# Nanobody variants against a bacterial FeoA-like protein

The target was a bacterial ferrous iron transporter FeoA-like domain-containing protein.

Target sequence: MMALAFGRPGEEFEVAELRGGRGFIRRLSEMGIYPGVKLSIVSNQGFGPIILAINSTRIGIGRGMAMKIIVKPLKTKEEIP

Starting nanobody, numbered sequentially along the chain: QVQLQESGGGSVQAGGSLRLSCVASGSISKIYLMDWYRQAPGKQRELVAGINDGGSTNYGDFVKGRFTISRDNAKNTVYLQMDSLKPEDTAVYYCAALIEADSFLWLEYWGHGTQVTVSS

Predicted complex (target, then binder):
């Protein structure tokens, strides 16, 4: 698991944890970002907002916020139980 | 509270030019990115051009140097200069923007679209 801030363009993730207070968590949930949600990185240039794609919509988030969003990588591969 | 309004669409003969404008109004803080998309009947919406707040641009592959995007940050306006227009460019053109909602979130907004029709 890793912070979303380190994701690279084209990578897909599932949100695992939001490390913040209740207001932070509420704001992200209202934007569709909560544990279990899948998202991808559209742009991450090392500066400026990180652009995400989620539910067919783009959202920009600040790097400080992205450090508090813990994700696990999703890859296009078969997982057999 | 944010509204995007396109203008400059219309009908033109093949080989002609049009200049589209899109103005963002309302409770506008900082606009990170402004884009133009288009959608022809029966086709998927596709990126035409985008420009970020630092002036970096990108274009859809079909543009091939015929269109130029620019922005005026003071007026919260993006422009699309379309030259050498072809009938295949006929579509509704939409403006989109990623606008700062607060210091850590940017939200996506869309205009209503403006029709561009290119006849042979």
């Amino acid at each position: 698991m890793m912070a979303l801030a380190f994701g690279r363009p084209g990578e897909e993730f599932e949100v695992a944890e939001l490390r913040g207070g209740r207001g932070f968590i509420r704001r992200l949930s209202e934007m569709g970002i909560y544990p279990g949600v899948k998202l991808s990185i559209v742009s991450n240039q090392g500066f400026g907002p990180i652009i995400l794609a989620i539910n067919s919509t783009r959202i920009g988030i600040g790097r400080g916020m992205a450090m508090k969003i813990i994700v696990k990588p999703l890859k296009t591969k078969e997982e057999i139980p | 509270q944010v509204q995007l309004q396109e203008s400059g669409g219309g009908s033109v003969q093949a080989g002609g030019s049009l200049r589209l404008s899109c103005v963002a109004s309302g409770s506008i803080s900082k606009i990170y990115l402004m884009d133009w998309y288009r959608q022809a009947p029966g086709k998927q919406r596709e990126l035409v051009a985008g420009i970020n707040d630092g002036g970096s641009t990108n274009y859809g592959d079909f543009v091939k140097g015929r269109f130029t995007i620019s922005r005026d940050n003071a007026k919260n306006t993006v422009y699309l200069q379309m030259d050498s227009l072809k009938p295949e460019d006929t579509a509704v053109y939409y403006c989109a923007a990623l606008i700062e909602a607060d210091s850590f979130l940017w939200l996506e907004y869309w205009g209503h679209g403006t029709q561009v029709t290119v006849s042979s």

All structures and binding effects described here, however plausible, were computed rather than measured.

## Trial 1

The nanobody's CDR2 was edited from N to F at position 52, where N52 had only grazed target Q45. The takeaway was that predicted binding improved. F52 packed against target S43, its larger ring probably reaching surface that the amide could not. This variant became the best design so far.

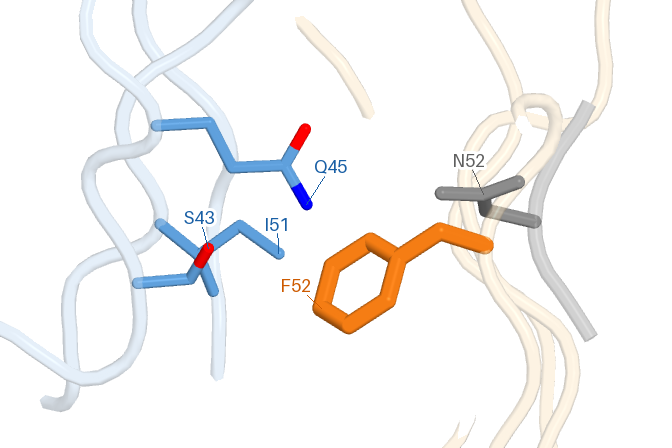
N to F at position 52 near target S43, Q45 and I51, with the old side chain gray, the new one orange and target residues blue. Each close-up shows one of several predicted models, with close polar atoms joined by dashes; a bond that most other predictions lack is treated as absent in the text.

## Trial 2

The edits were Y to S at position 32 (CDR1), F to Y at 104 and L to R at 105 (both CDR3). Y32 had contacted target P49 and I51, F104 target G62 and M65, and L105 target R27, M31 and M65. Under these edits, predicted affinity fell sharply. No reliable pose emerged. Lost nonpolar packing or a positive charge beside target R27 may have contributed.

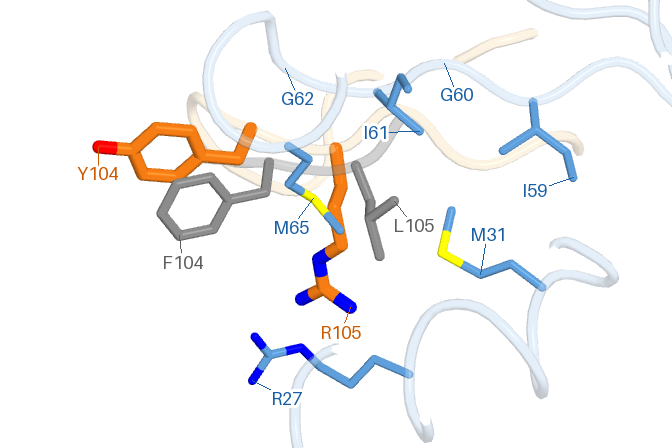
F to Y at 104 and L to R at 105, with target R27, M31 and M65.

## Trial 3

CDR3 was edited from E to V at position 108. E108 had packed against target R58, formed a salt bridge with it and hydrogen-bonded to its backbone. In modelled binding, the variant was severely impaired. It could not be placed confidently, plausibly because valine offers neither polar interaction.

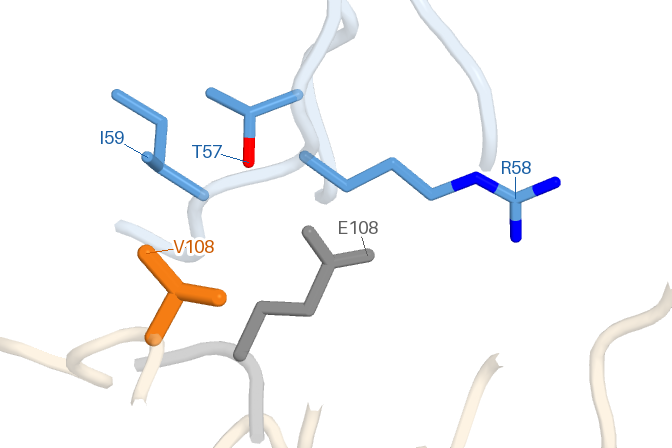
E to V at 108, with target T57, R58 and I59.

## Trial 4

The edit was E to D at position 108, shortening the acid paired with target R58. Predicted binding deteriorated greatly. Yet D108 kept the same interactions, and binder L98 gained contact with target I59. The contacts did not explain the loss, although a shorter reach might strain the pairing.

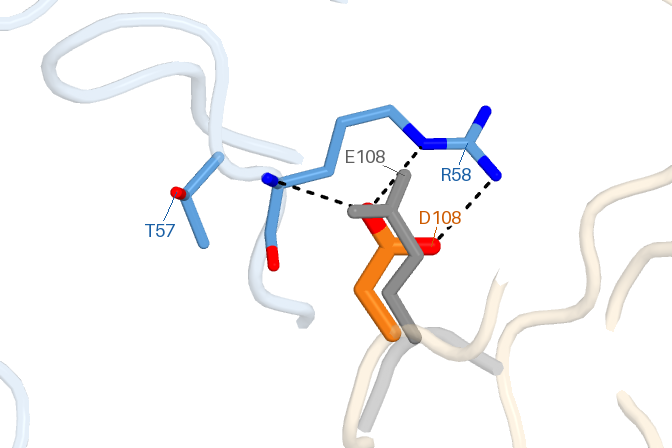
E to D at 108, with target T57 and R58.

## Trial 5

The edits were I to V at position 28, W to Y at 106 and E to D at 108. I28 had lacked stable target contact, W106 had lain against target P49, G60 and I61, and E108 had held target R58. Under this combination, computed affinity dropped steeply. Y106 lost target I61, and D108 kept the salt bridge without the backbone hydrogen bond. Given trial 4, D108 alone could have accounted for the decline.

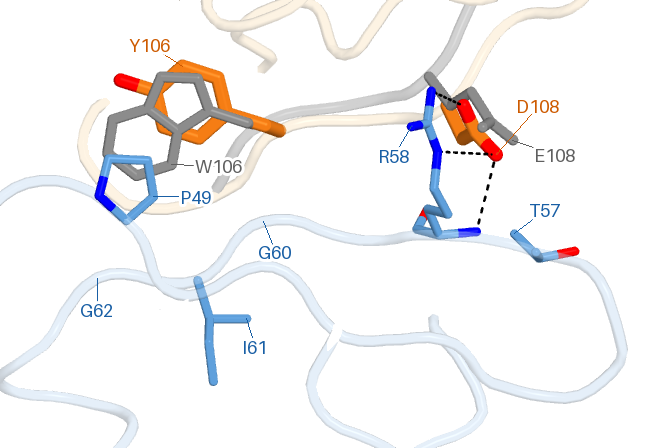
W to Y at 106 and E to D at 108, with target P49, R58, G60 and I61.

## Trial 6

The edits were F to N at position 52, W to Y at 106 and E to D at 108. The old residues had touched target S43, the P49/G60/I61 patch and R58, respectively. The variant was predicted to bind far less well. Its pose was uncertain, but it both undid the gain of trial 1 and repeated the unfavorable D108.

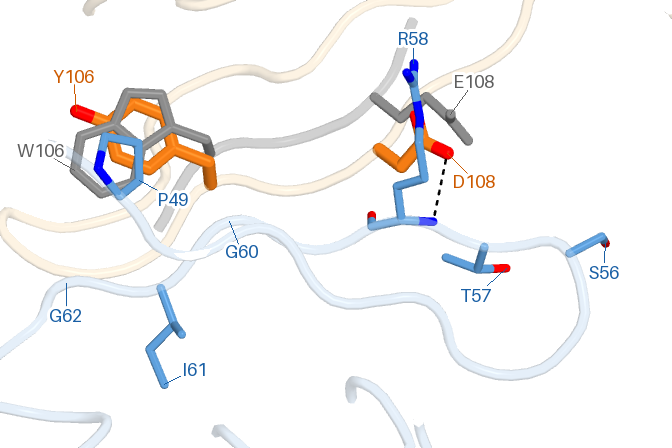
W to Y at 106 and E to D at 108, with target P49, T57, R58 and G60.

## Trial 7

The edit was W to L at position 106. Besides packing on target P49, G60 and I61, W106 had shared a backbone hydrogen bond with target G60. The result was weaker predicted binding. L106 kept that bond but lost target I61, and binder L105 lost target M65. A smaller, nonaromatic side chain probably covered this patch less well.

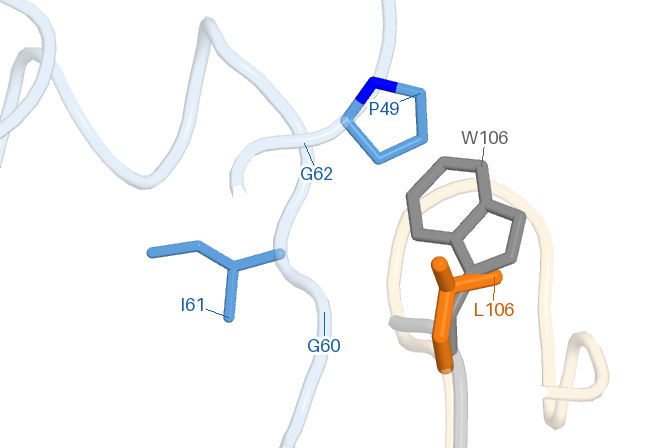
W to L at 106, with target P49, G60 and I61.

## Trial 8

The edits were D to N at position 35 (CDR1), F to T at 104 and L to Y at 105. D35 had formed a salt bridge with target R58, F104 had contacted target G62 and M65, and L105 target R27, M31 and M65. With these edits, expected affinity went down substantially. No dependable pose was obtained. Removing a charge and reshaping the hydrophobic loop could each have mattered.

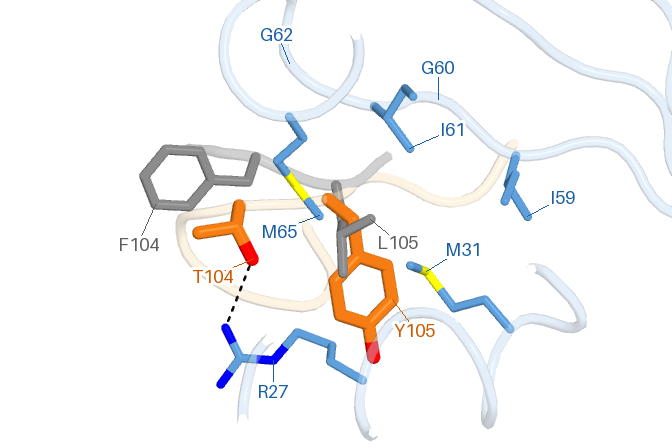
L to Y at 105 and F to T at 104, with target R27, M31 and M65.

## Trial 9

The edits were G to S at position 54, F to W at 104 and L to K at 107. Only F104 had engaged the target steadily, through M65 and a backbone hydrogen bond with G62. Modelled binding was improved. W104 kept both contacts and added target F24, R27 and L28, while K107 packed on target M31 and S54 made no lasting contact. Binder L105 lost target M65, and binder W106 lost target I61. The indole's broad coverage of helical residues was a likely, though not isolated, contributor. All three edits were carried forward.

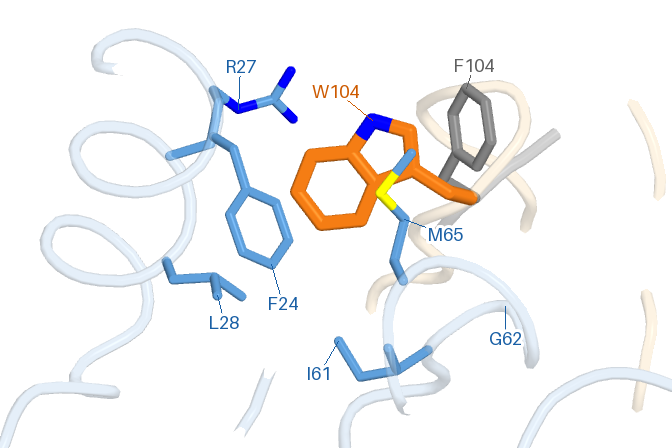
F to W at 104, with target F24, R27, L28 and M65.

## Trial 10

The edits were F to I at position 52, E to L at 100 and W to Y at 106. F52 had by then rested on target Q45, E100 had lacked stable contact, and W106 had engaged target P49 and G60. Overall, predicted binding strengthened. I52 only brushed target Q45 and F47, L100 made no steady contact, Y106 preserved the tryptophan's interactions, and binder L105 gained packing on target R27. These small shifts did not clearly explain the gain. The variant became the best design so far.

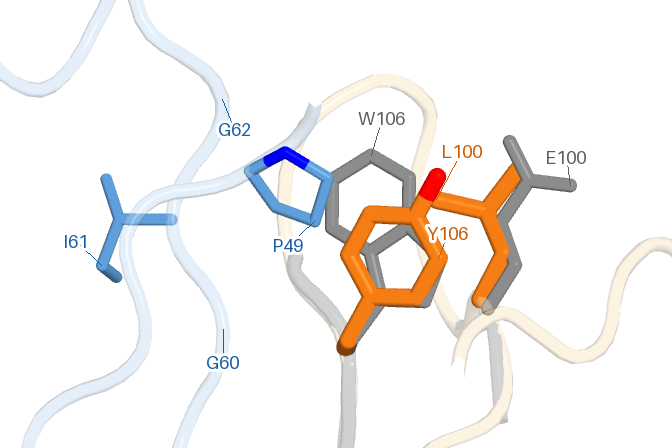
W to Y at 106 and E to L at 100, with target P49, G60 and I61.

## Trial 11

The edits were Y to F at position 32, Y to L at 106 and E to M at 108. Y32 had touched target P49 and I51, Y106 target P49 and G60, and E108 target R58. Under these edits, computed affinity declined markedly. F32 lost target I51, while L106 kept its contacts. M108 merely packed on target R58, from which binder framework residue Y37 disengaged. New contacts elsewhere apparently could not replace the polar interactions with that arginine.

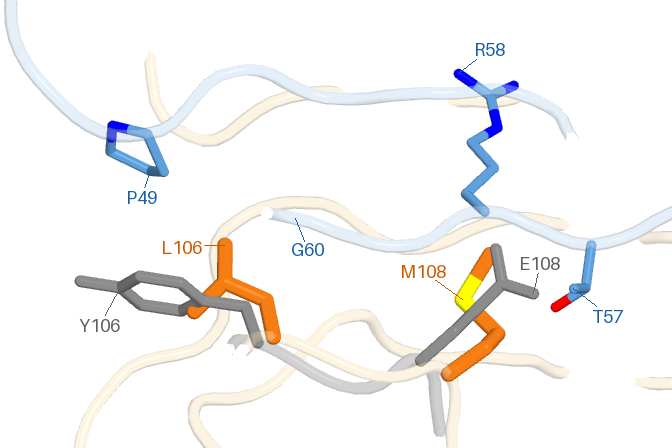
Y to L at 106 and E to M at 108, with target P49, R58 and G60.

## Trial 12

The edits were A to H at position 101, W to L at 104 and E to Q at 108. A101 had skimmed target R27, W104 had covered target F24, R27, L28, I61 and M65, and E108 had paired with target R58. Predicted binding was heavily impaired. The pose was unresolved, perhaps because the large ring and the negative charge disappeared together.

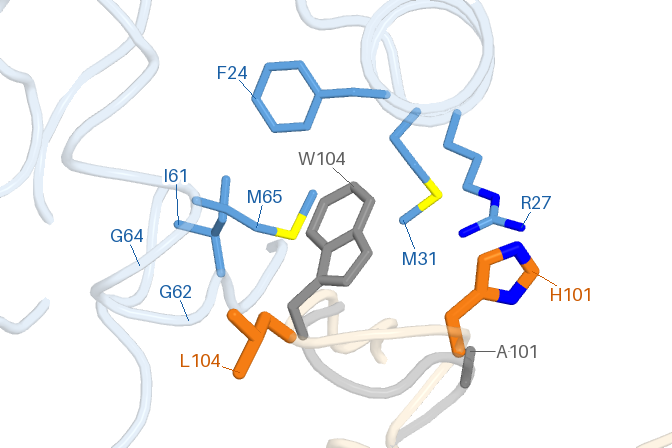
W to L at 104 and A to H at 101, with target F24, R27, I61 and M65.

## Trial 13

The edit was Y to P at position 32, where Y32 had packed on target P49 and I51. The outcome was a large loss of predicted binding. P32 retained only target P49. Binder L33 gained target I51 and R58, but binder Y37 lost target R58 and binder L105 lost target R27. The small, rigid proline may have shifted CDR1 and the surrounding interface.

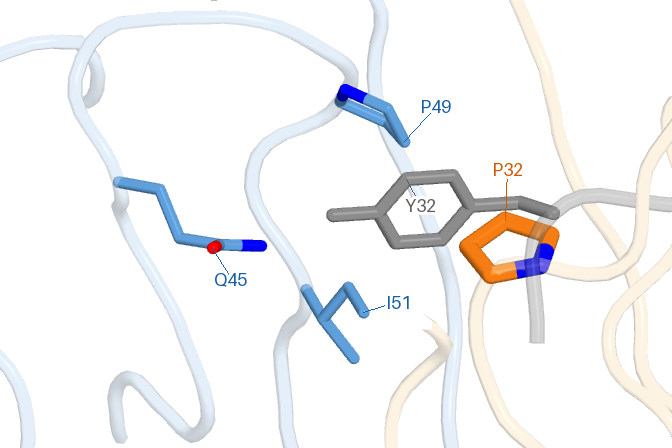
Y to P at 32, with target Q45, P49 and I51.

## Trial 14

The edits were Y to N at position 32, D to G at 102 and E to L at 108. Y32 had contacted target P49 and I51, while D102 and E108 had formed salt bridges with target R27 and R58, respectively. With this set, expected affinity fell considerably. N32 kept only target P49, both salt bridges vanished, and binder Y37 and L98 released target R58. Lost charge pairing was a plausible cause.

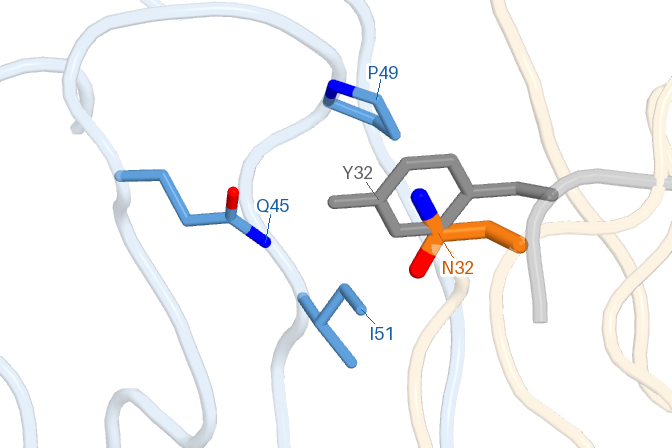
Y to N at 32, with target Q45, P49 and I51.

## Trial 15

The edit was D to R at position 35, replacing an acid salt-bridged to target R58. In the model, binding was greatly impaired. R35 put a positive charge near that arginine, and binder Y37 lost its contacts there. Repulsion had probably replaced attraction.

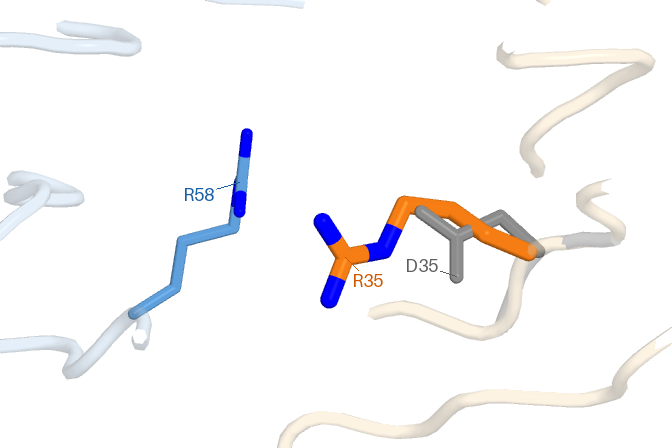
D to R at 35, with target R58.

## Trial 16

CDR3 was edited from L to I at position 98, where L98 had packed on target I51 and R58. Predicted binding held roughly steady. I98 kept only target R58, suggesting that this position's contact with target I51 was dispensable. The edit was not retained.

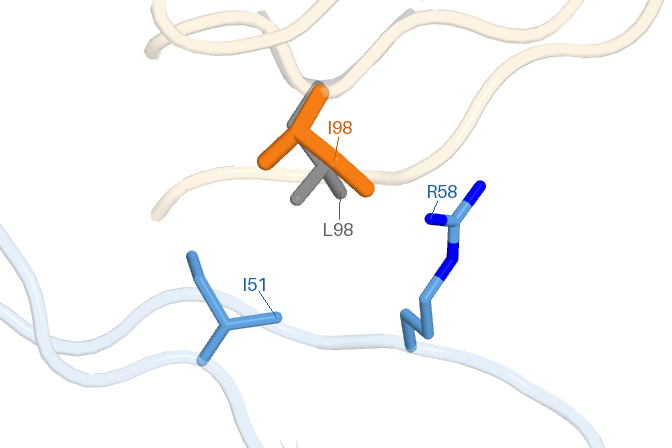
L to I at 98, with target I51 and R58.

## Trial 17

The edits were L to E at position 100, W to F at 104 and E to D at 108. L100 had lacked steady contact, W104 had spanned the target patch around F24, and E108 had bound target R58. Under these edits, computed affinity went down sharply. E100 made no stable contact, F104 retained only target G62 and M65, and D108 kept its interactions. Reduced packing may have compounded the penalty seen for D108 alone.

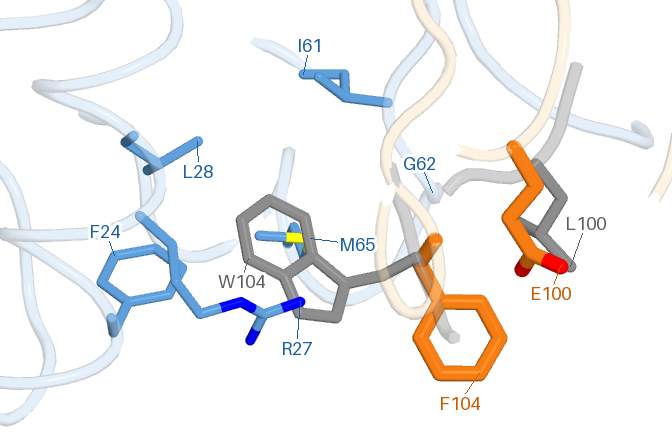
W to F at 104 and L to E at 100, with target F24, R27, L28 and M65.

## Trial 18

The edits were D to S at position 102, L to E at 105 and Y to N at 106. D102 had paired with target R27, L105 had packed on target R27 and M31, and Y106 had engaged target P49 and G60. The variant's predicted binding was much poorer. No trustworthy pose was found, possibly because a salt bridge was removed and two packing residues became small or charged.

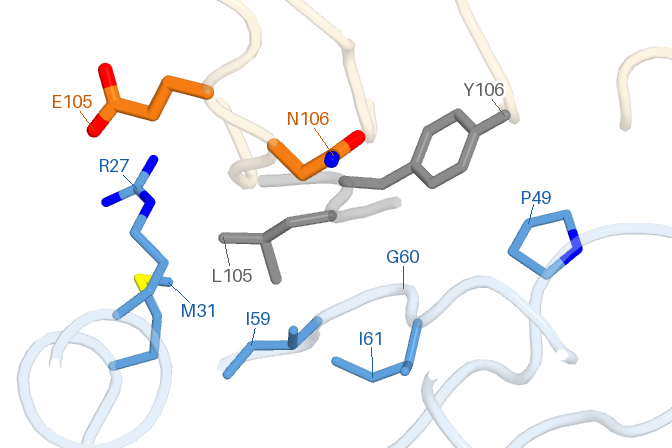
Y to N at 106 and L to E at 105, overlaid on the earlier pose with target R27, M31, P49 and G60.

## Final design and target preferences

The best design overall came from trial 10. It differed from the start by I52, S54, L100, W104, Y106 and K107, had a confidently modelled interface and was predicted to bind far better.

Final sequence: QVQLQESGGGSVQAGGSLRLSCVASGSISKIYLMDWYRQAPGKQRELVAGIIDSGSTNYGDFVKGRFTISRDNAKNTVYLQMDSLKPEDTAVYYCAALILADSWLYKEYWGHGTQVTVSS

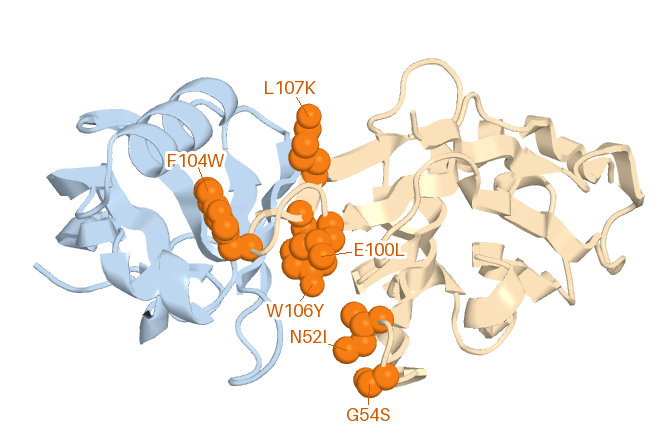
The final complex, with the target pale blue, the binder pale orange and side chains differing from the start as orange spheres.

The predictions favored surrounding target R58 with binder acids D35 and E108, supported by Y37's hydrogen bond and L or I at position 98. Binder D102 paired with target R27, although it was never edited alone.

They also favored broad packing: binder W104 over target F24, R27, L28, I61 and M65, binder L105 against target R27 and M31, and binder Y32 against target P49 and I51. An aromatic W or Y suited binder position 106, over target P49 and G60. Backbone hydrogen bonds joined binder positions 104 and 106 to target G62 and G60, respectively.

The clearest things to avoid were a positive charge at binder position 35, proline at 32, leucine at 106 and any tested replacement of E108, even the closely related aspartate.